# Designing a small helical binder for a Ruminiclostridium single-stranded DNA-binding protein

How do you grip a long helical surface that is greasy in the middle and charged toward its ends? That was the problem posed by our target, a single-stranded DNA-binding protein from Ruminiclostridium. Its aromatic and aliphatic side chains needed covering, while the polar groups beside them needed partners or water. Every structure and binding verdict here came from computation, with no experiment behind it.

The target sequence was: MIIMSGRLARDCEVREGVSDKGRPYAVLNNCVFVNNKELGQDVPMNITAWGENARFIQENFQKGDSIQLVAQETPHDRKVGDKKFTECVFTVRKVLDWDMYINTVKFLGNTLSRLENSYTERAQETQNENQDNQNSDMNRDADNSYYPEPEEEEI

The starting binder, 86 residues long, was: SEKSEEFRKYLIARERMIDRLEKAVKEGDLEKKESEELTSLLKKAKADKFLRNPYLMQVFSTIESLELNEKQYTLFKNAMEILLNP

The two are predicted to dock like this:
Amino acid sequence: MIIMSGRLARDCEVREGVSDKGRPYAVLNNCVFVNNKELGQDVPMNITAWGENARFIQENFQKGDSIQLVAQETPHDRKVGDKKFTECVFTVRKVLDWDMYINTVKFLGNTLSRLENSYTERAQETQNENQDNQNSDMNRDADNSYYPEPEEEEI
Amino acid sequence: SEKSEEFRKYLIARERMIDRLEKAVKEGDLEKKESEELTSLLKKAKADKFLRNPYLMQVFSTIESLELNEKQYTLFKNAMEILLNP
């Protein structure tokens, strides 16, 4: 099972039908060009998606779009004349673009929670410091209202 | 499908959030270094079409690291909430 990141080679088309067992199916066949650093070029990787994955890709992606996938290497035998060749087709298990959306929203929710807690804590510390300084300044203001005091944050 | 509709709403909201974050940086009276860093990251995040978008994650982490005043906190919170409520 591999992670694949690349660009779609063709427009996304879903073919629908009924299997031999009478079950409806949806299938998408396409190719993803993946940049290979070792070869210094893009490598075509044949993909197959079924059902919801096929429909999701068709509905949200076009030729040339970037896509991120988890795919399973699926050997297929192909005959050319009398010779038999094994080729690899990558069966889509996840469209990571969806999972990255979910993870981004989760990450942002956690970030906002931490940001709010940090801000609220600083605002509370400032309020407590102002109360302490105000109470202390009231006692000192009776004696030294015009004396400049450095303001210090504690805790 | 419902999944595809949710995903498309997210993509629109992400663009709106990035635009609102750019506005928040301009209006927030940040220190020059902080303003320049966020502006650069947001420009990269806006240009990056990958959903992983590491620049957007860096924007979030950078904002979290700042000691924000009330105005800045409100501007950034409101901008980031766009993505949570598409």

The binder's first helix lay against the target's Phe56, Trp98 and Tyr101. Its third and fourth helices followed the target helix from Met100 toward Arg122. In each trial, a script mutated the incumbent, the best binder so far. Mutated residues always belong to the binder, and the partners they touched to the target.

## Trial 1: p.Phe7Met, p.Ile63Tyr, p.Lys77Arg, p.Glu81Met

We began at Phe7, in the first helix, which nestled among the target's Phe56, Asn60, Asp97, Trp98 and Tyr101. Ile63 only grazed Leu115, as Lys77 and Glu81 did Leu112. Together, the mutations were predicted to weaken binding greatly, and no reliable complex emerged. Losing a ring among aromatic neighbours was a plausible cause, though any of the mutations could have contributed.

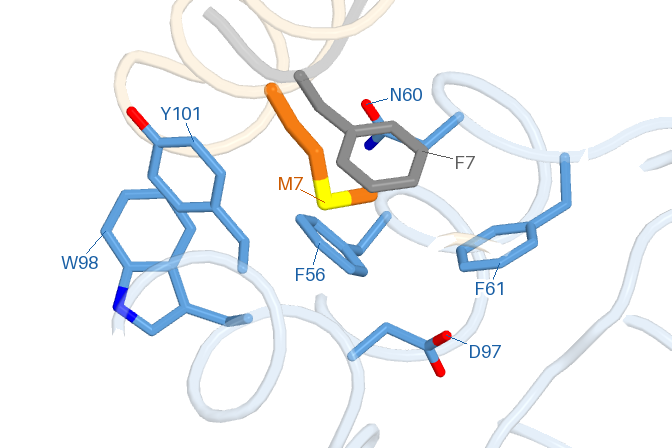
Here is p.Phe7Met near target Phe56, Trp98 and Tyr101, with the old side chain gray, the new one orange and target residues blue. Here and below, any dashes link polar atoms that lie close in one sampled model; some don't hold up in repeat predictions, and the text doesn't count them.

## Trial 2: p.Phe7Ile, p.Ser61Asp, p.Leu66Arg, p.Leu68Ala

Besides Phe7, this trial changed Leu68, a loop residue that rested on the target's Leu115 and hydrogen-bonded through its backbone to Arg122. Ser61 and Leu66 brushed Phe107 and Arg122, respectively. Predicted binding diminished sharply, leaving the binder's placement uncertain. Shrinking hydrophobic side chains at both ends of the interface may have loosened it.

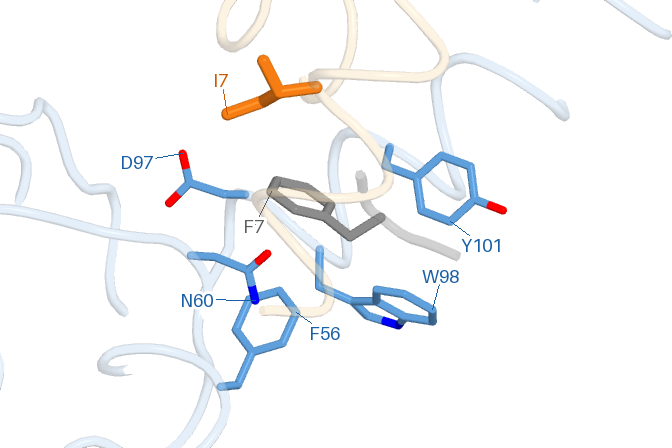
The p.Phe7Ile variant is overlaid on the earlier pose, near target Phe56, Trp98 and Tyr101.

## Trial 3: p.Lys3Tyr, p.Glu6Asn, p.Phe60Tyr, p.Leu68Val

Lys3 lay against the target's Phe56 and Trp98, while Glu6 touched Trp98 and hydrogen-bonded to Tyr101. Phe60, in the third helix, covered Phe107 and Leu108, and Leu68 covered Leu115. This combination was predicted to weaken binding severely, with no dependable arrangement. A hydroxyl at position 60 might have been costly to bury, but it was not tested alone.

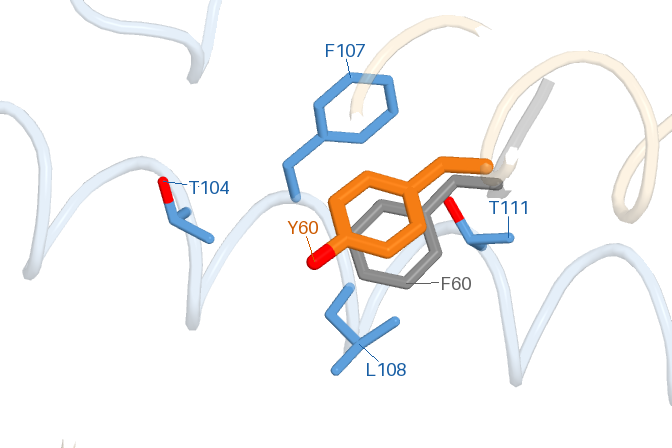
This view shows p.Phe60Tyr beside target Phe107, Leu108 and Thr111.

## Trial 4: p.Phe7Leu, p.Arg8Trp, p.Leu68Phe, p.Leu84Glu

Along with Phe7 and Leu68 came Arg8, which skimmed the target's Glu59 and Asn60, and Leu84, whose fourth-helix side chain met Val105, Leu108, Gly109 and Leu112. A large loss of binding was predicted, and the binder could not be placed reliably. Putting a carboxylate against that greasy patch probably added to the cost of removing Phe7.

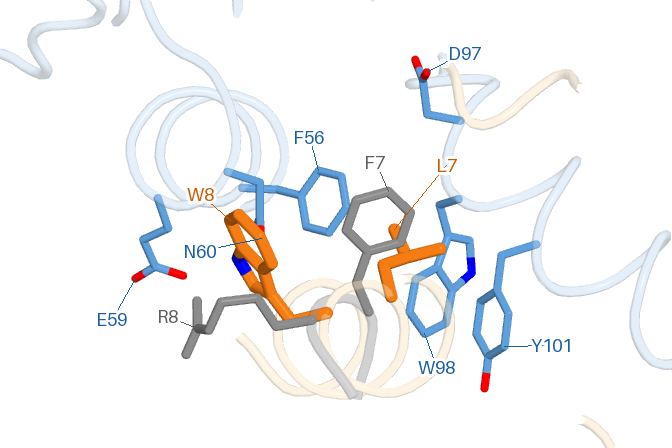
Overlaid on the earlier pose, p.Phe7Leu and p.Arg8Trp appear near target Phe56, Glu59, Asn60 and Trp98.

## Trial 5: p.Met80Tyr, p.Leu83Ile

Both residues sat in the fourth helix and touched the target's Leu108, with Met80 also reaching Leu112. The pair was predicted to diminish binding. Tyr80 extended to Leu115, and Ile83 kept Leu108. Elsewhere, the binder gained contacts with target Glu59, Leu112 and Tyr119, while its Met57 lost Thr104. So touching more was no guarantee, and the contacts left the decline unexplained.

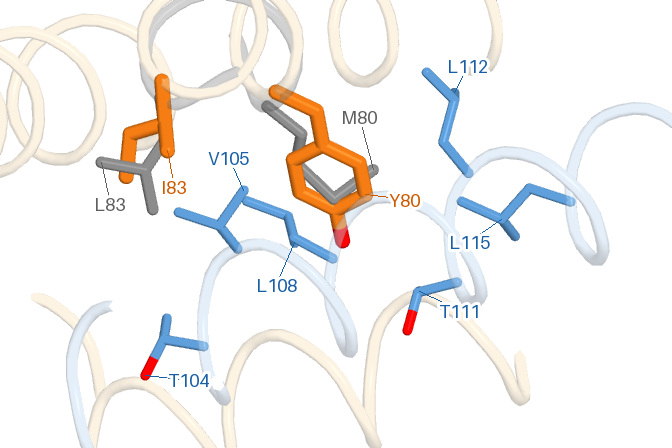
Here p.Met80Tyr and p.Leu83Ile face target Leu108, Leu112 and Leu115.

## Trial 6: p.Phe7Ile, p.Leu68Phe

Phe7 occupied the target's aromatic cluster, and Leu68 sat on Leu115. Changing just these two was predicted to weaken binding drastically, with no trustworthy complex. Branched isoleucine may have fitted poorly where a flat ring had been, or phenylalanine may have crowded the loop.

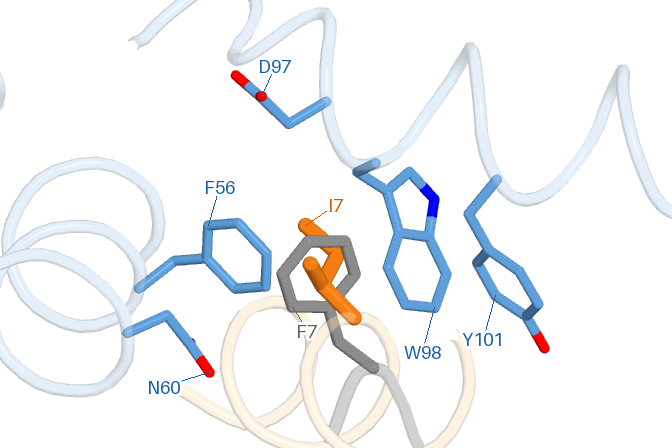
The earlier pose provides the frame for p.Phe7Ile, overlaid near target Phe56, Trp98 and Tyr101.

## Trial 7: p.Glu6Lys, p.Met57Gln, p.Glu64Thr, p.Met80Ile

Glu64, in the third helix, lay against the target's Thr111 and formed a salt bridge with Arg114. Glu6 contacted Trp98 and Tyr101, Met57 met Thr104 and Phe107, and Met80 met Leu108 and Leu112. The set was predicted to diminish binding greatly, and its docking was uncertain. Threonine could not supply the salt bridge, one possible cost among several.

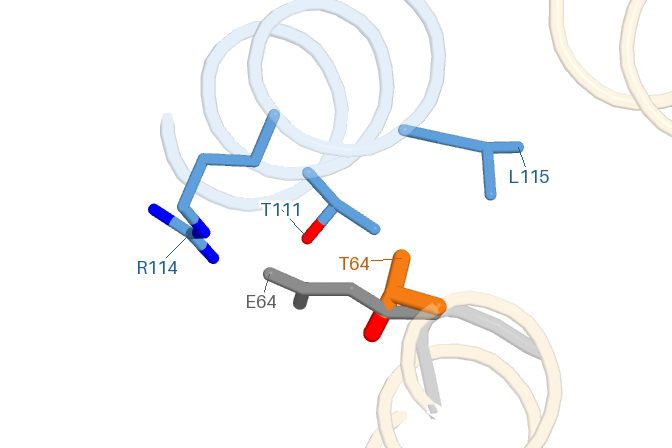
This overlay on the earlier pose shows p.Glu64Thr by target Thr111, Arg114 and Leu115.

## Trial 8: p.Ser4Tyr, p.Phe7Arg, p.Met17Leu, p.Phe60Leu

Ser4 hydrogen-bonded to the target's Glu59 and Asn60, and Met17 just reached Leu108. Phe7 and Phe60 each faced aromatic target residues. Binding was predicted to weaken steeply, without a credible placement. Removing both rings while replacing a small hydrogen-bonding residue with a bulky one probably disrupted too much.

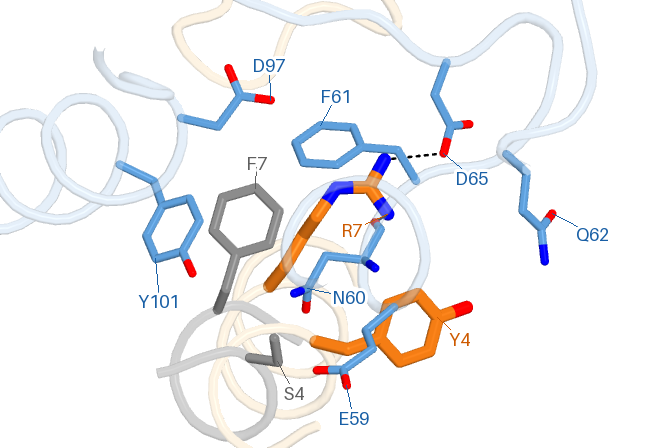
Here p.Phe7Arg and p.Ser4Tyr appear with target Glu59, Asn60, Asp97 and Tyr101.

## Trial 9: p.Glu6Gln, p.Glu67Lys

Glu6 touched the target's Trp98 and hydrogen-bonded to Tyr101, while Glu67, in a loop, leaned on Arg122. These mutations were predicted to strengthen binding, and both entered the incumbent. Gln6 kept only Trp98, and Lys67 hardly reached Arg122, so the contacts did not explain the gain. Perhaps a neutral amide was easier to shield from water, or removing negative charge suited this acidic target.

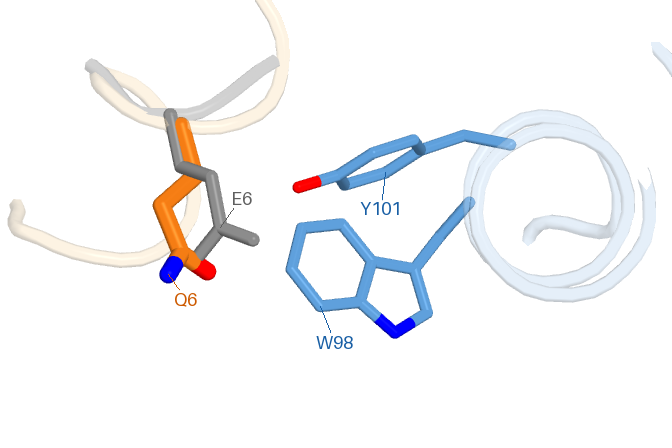
This close-up shows p.Glu6Gln beside target Trp98 and Tyr101.

## Trial 10: p.Arg52Lys, p.Glu64Leu

In the third helix, Arg52 rested against the target's Met100 and Glu64 paired with Arg114. The substitutions were predicted to diminish binding heavily, and no convincing complex formed. Lysine preserved the charge at position 52, so suspicion fell more on leucine, which offered Arg114 no polar partner.

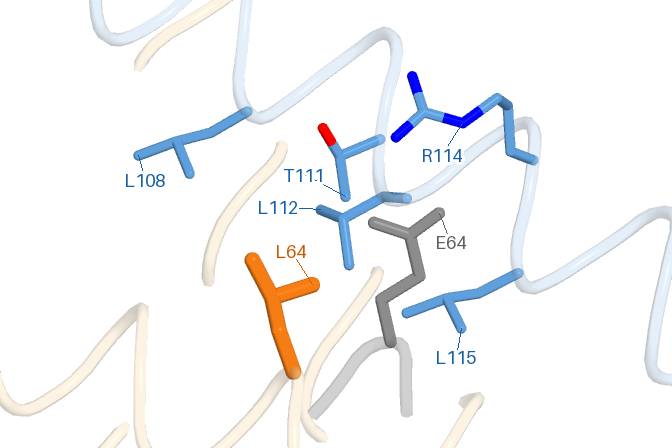
Here p.Glu64Leu is shown among target Thr111, Arg114 and Leu115.

## Trial 11: p.Phe7Met, p.Phe50Tyr

Phe7 sat in its aromatic cluster, and Phe50, in a loop, touched Ser66 on a target strand. Weaker binding was predicted. Met7 retained Phe56, Trp98 and Tyr101 but lost Asn60 and Asp97. Tyr50 found no lasting partner, although the binder's Ile63 settled against Leu115. Flexible methionine apparently filled the cluster only partly, but either mutation could have caused the decline.

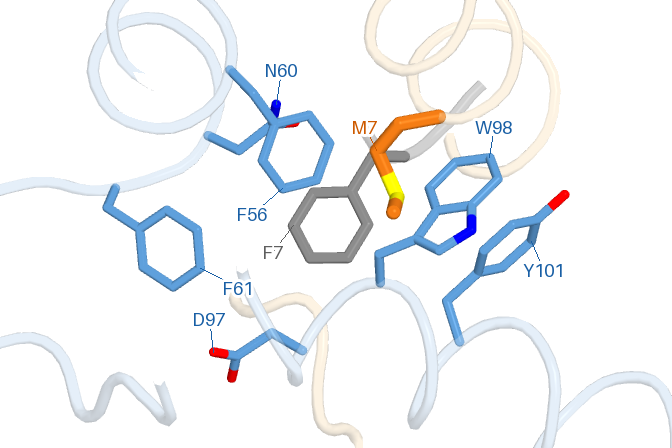
This view places p.Phe7Met among target Phe56, Asn60, Asp97, Trp98 and Tyr101.

## Trial 12: p.Leu68Ile, p.Glu70Lys

Leu68 engaged the target's Leu115 and Arg122, and Glu70, in the fourth helix, grazed Tyr119. This pair was predicted to weaken binding. Ile68 preserved both interactions, and Lys70 lay more fully against Tyr119. The contacts gave no explanation, though isoleucine's branching might have strained the loop.

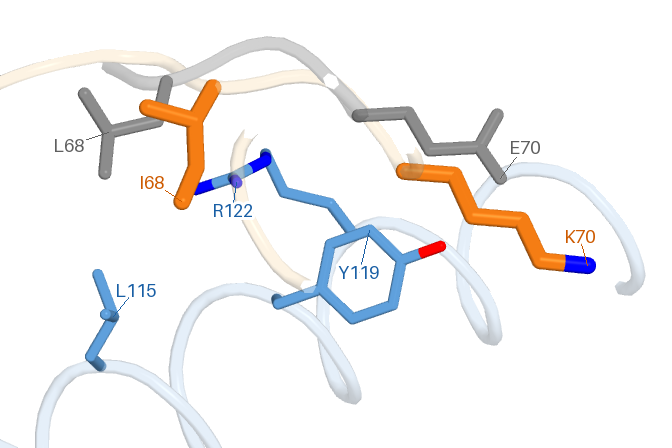
Here are p.Leu68Ile and p.Glu70Lys with target Leu115, Tyr119 and Arg122.

## Trial 13: p.Lys33Glu, p.Lys49Pro, p.Met57Lys, p.Tyr73Phe

Lys33, in the second helix, had no persistent target partner, and Lys49, in a loop, brushed the target's Ser66. Met57 touched Thr104 and Phe107, while Tyr73 lay across Leu115, Glu116 and Tyr119. The mutations were predicted to boost binding, and all were carried forward.

Pro49 settled against Ser66, perhaps stiffening its loop. Lys57 kept Phe107 and hydrogen-bonded to Asn103, a natural use of a greasy stem with a polar tip. Phe73 retained its partners without the hydroxyl, and Glu33 stayed off the interface. Elsewhere, the binder's Gln6 bonded to Tyr101 and Phe50 reached Ser5, while Met80 and Leu84 lost Leu112. No single mutation could claim the gain.

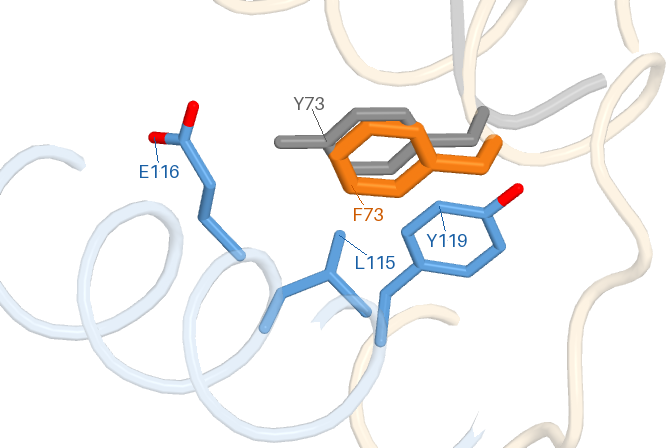
This close-up shows p.Tyr73Phe against target Leu115, Glu116 and Tyr119.

## Trial 14: p.Glu64Asp, p.Met80Tyr

Glu64 still bridged to the target's Arg114, and Met80 now touched only Leu108. Binding was predicted to diminish dramatically, with no reliable fit. Aspartate kept the charge but may have lacked the reach. Tyr80, already part of an unfavourable pair, could also have contributed.

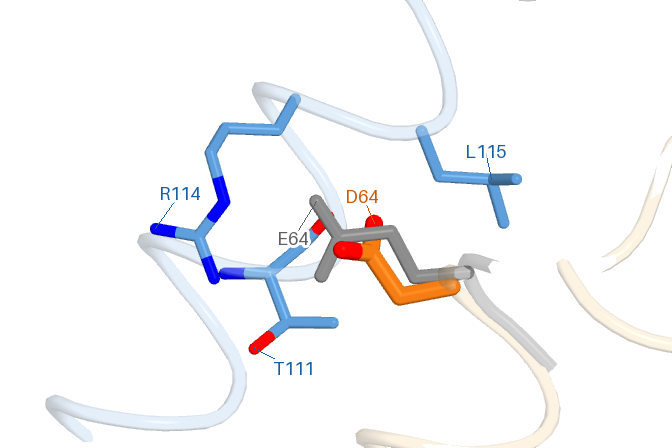
Laid onto the earlier pose, p.Glu64Asp appears near target Thr111, Arg114 and Leu115.

## Trial 15: p.Ser4Gly, p.Arg16Lys, p.Ala47Lys, p.Glu64Gly

Ser4 bonded to the target's Glu59 and Asn60, and Glu64 to Arg114. Arg16 and Ala47 had no regular target partners. The group was predicted to weaken binding. Both lysines stayed off the interface, and the glycines made only glancing contacts, likely costing polar bonds and helix stability. Yet a modelled complex survived, so losing the salt bridge could not wholly explain the larger setbacks involving position 64.

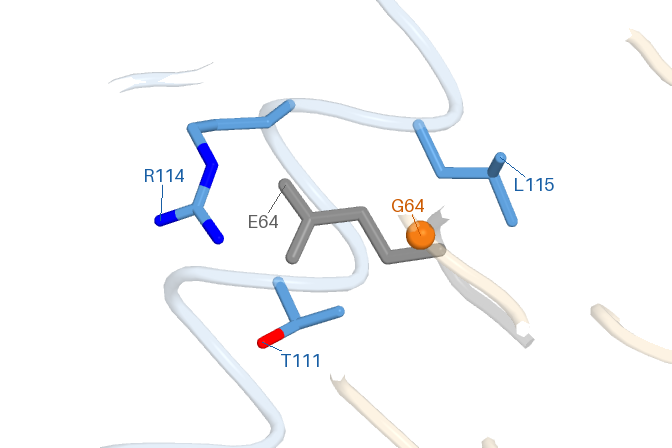
Here p.Glu64Gly is shown beside target Thr111, Arg114 and Leu115.

## The resulting design

The best design came from trial 13 and carried p.Glu6Gln, p.Lys33Glu, p.Lys49Pro, p.Met57Lys, p.Glu67Lys and p.Tyr73Phe. It was predicted to bind far more strongly than the start, through a confidently modelled interface.

Its sequence was: SEKSEQFRKYLIARERMIDRLEKAVKEGDLEKEESEELTSLLKKAKADPFLRNPYLKQVFSTIESLKLNEKQFTLFKNAMEILLNP

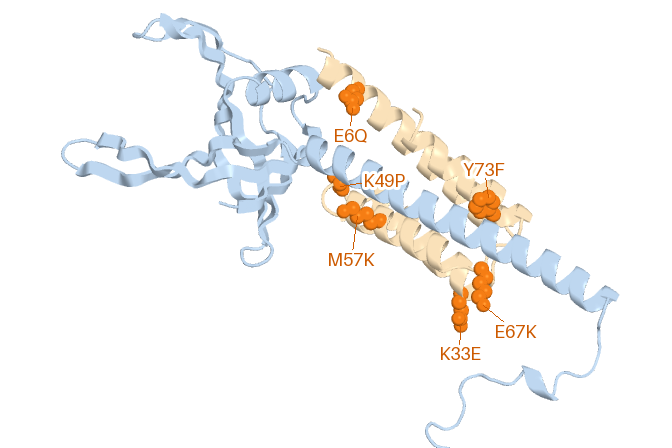
The whole final complex shows the target in pale blue, the binder in pale orange and the changed side chains as orange spheres.

## What this target wanted

So what should you take home? With the caution that mutations always came in groups, the predictions favored a hydrophobic spine. The binder's Phe7 sat among target Phe56, Trp98 and Tyr101, and Phe60 covered Phe107 and Leu108. Leu68 and Phe73 met Leu115, while Met80, Leu83 and Leu84 gathered around Leu108.

Around that spine, they favored polar groups with suitable reach: the binder's small Ser4 for target Glu59 and Asn60, Gln6 for Tyr101, Lys57 for Asn103, and full-length Glu64 for Arg114. The final model also paired binder Asn53 with target Thr104, and Lys77 with Glu116.

Every variant that replaced the binder's Phe7, Phe60, Glu64, Leu68 or Met80 was predicted to bind more weakly, even with conservative substitutions. The predictions thus argued for keeping those side chains, avoiding charge against the target's leucine patch, and exploring the margins, where the accepted mutations mostly lay.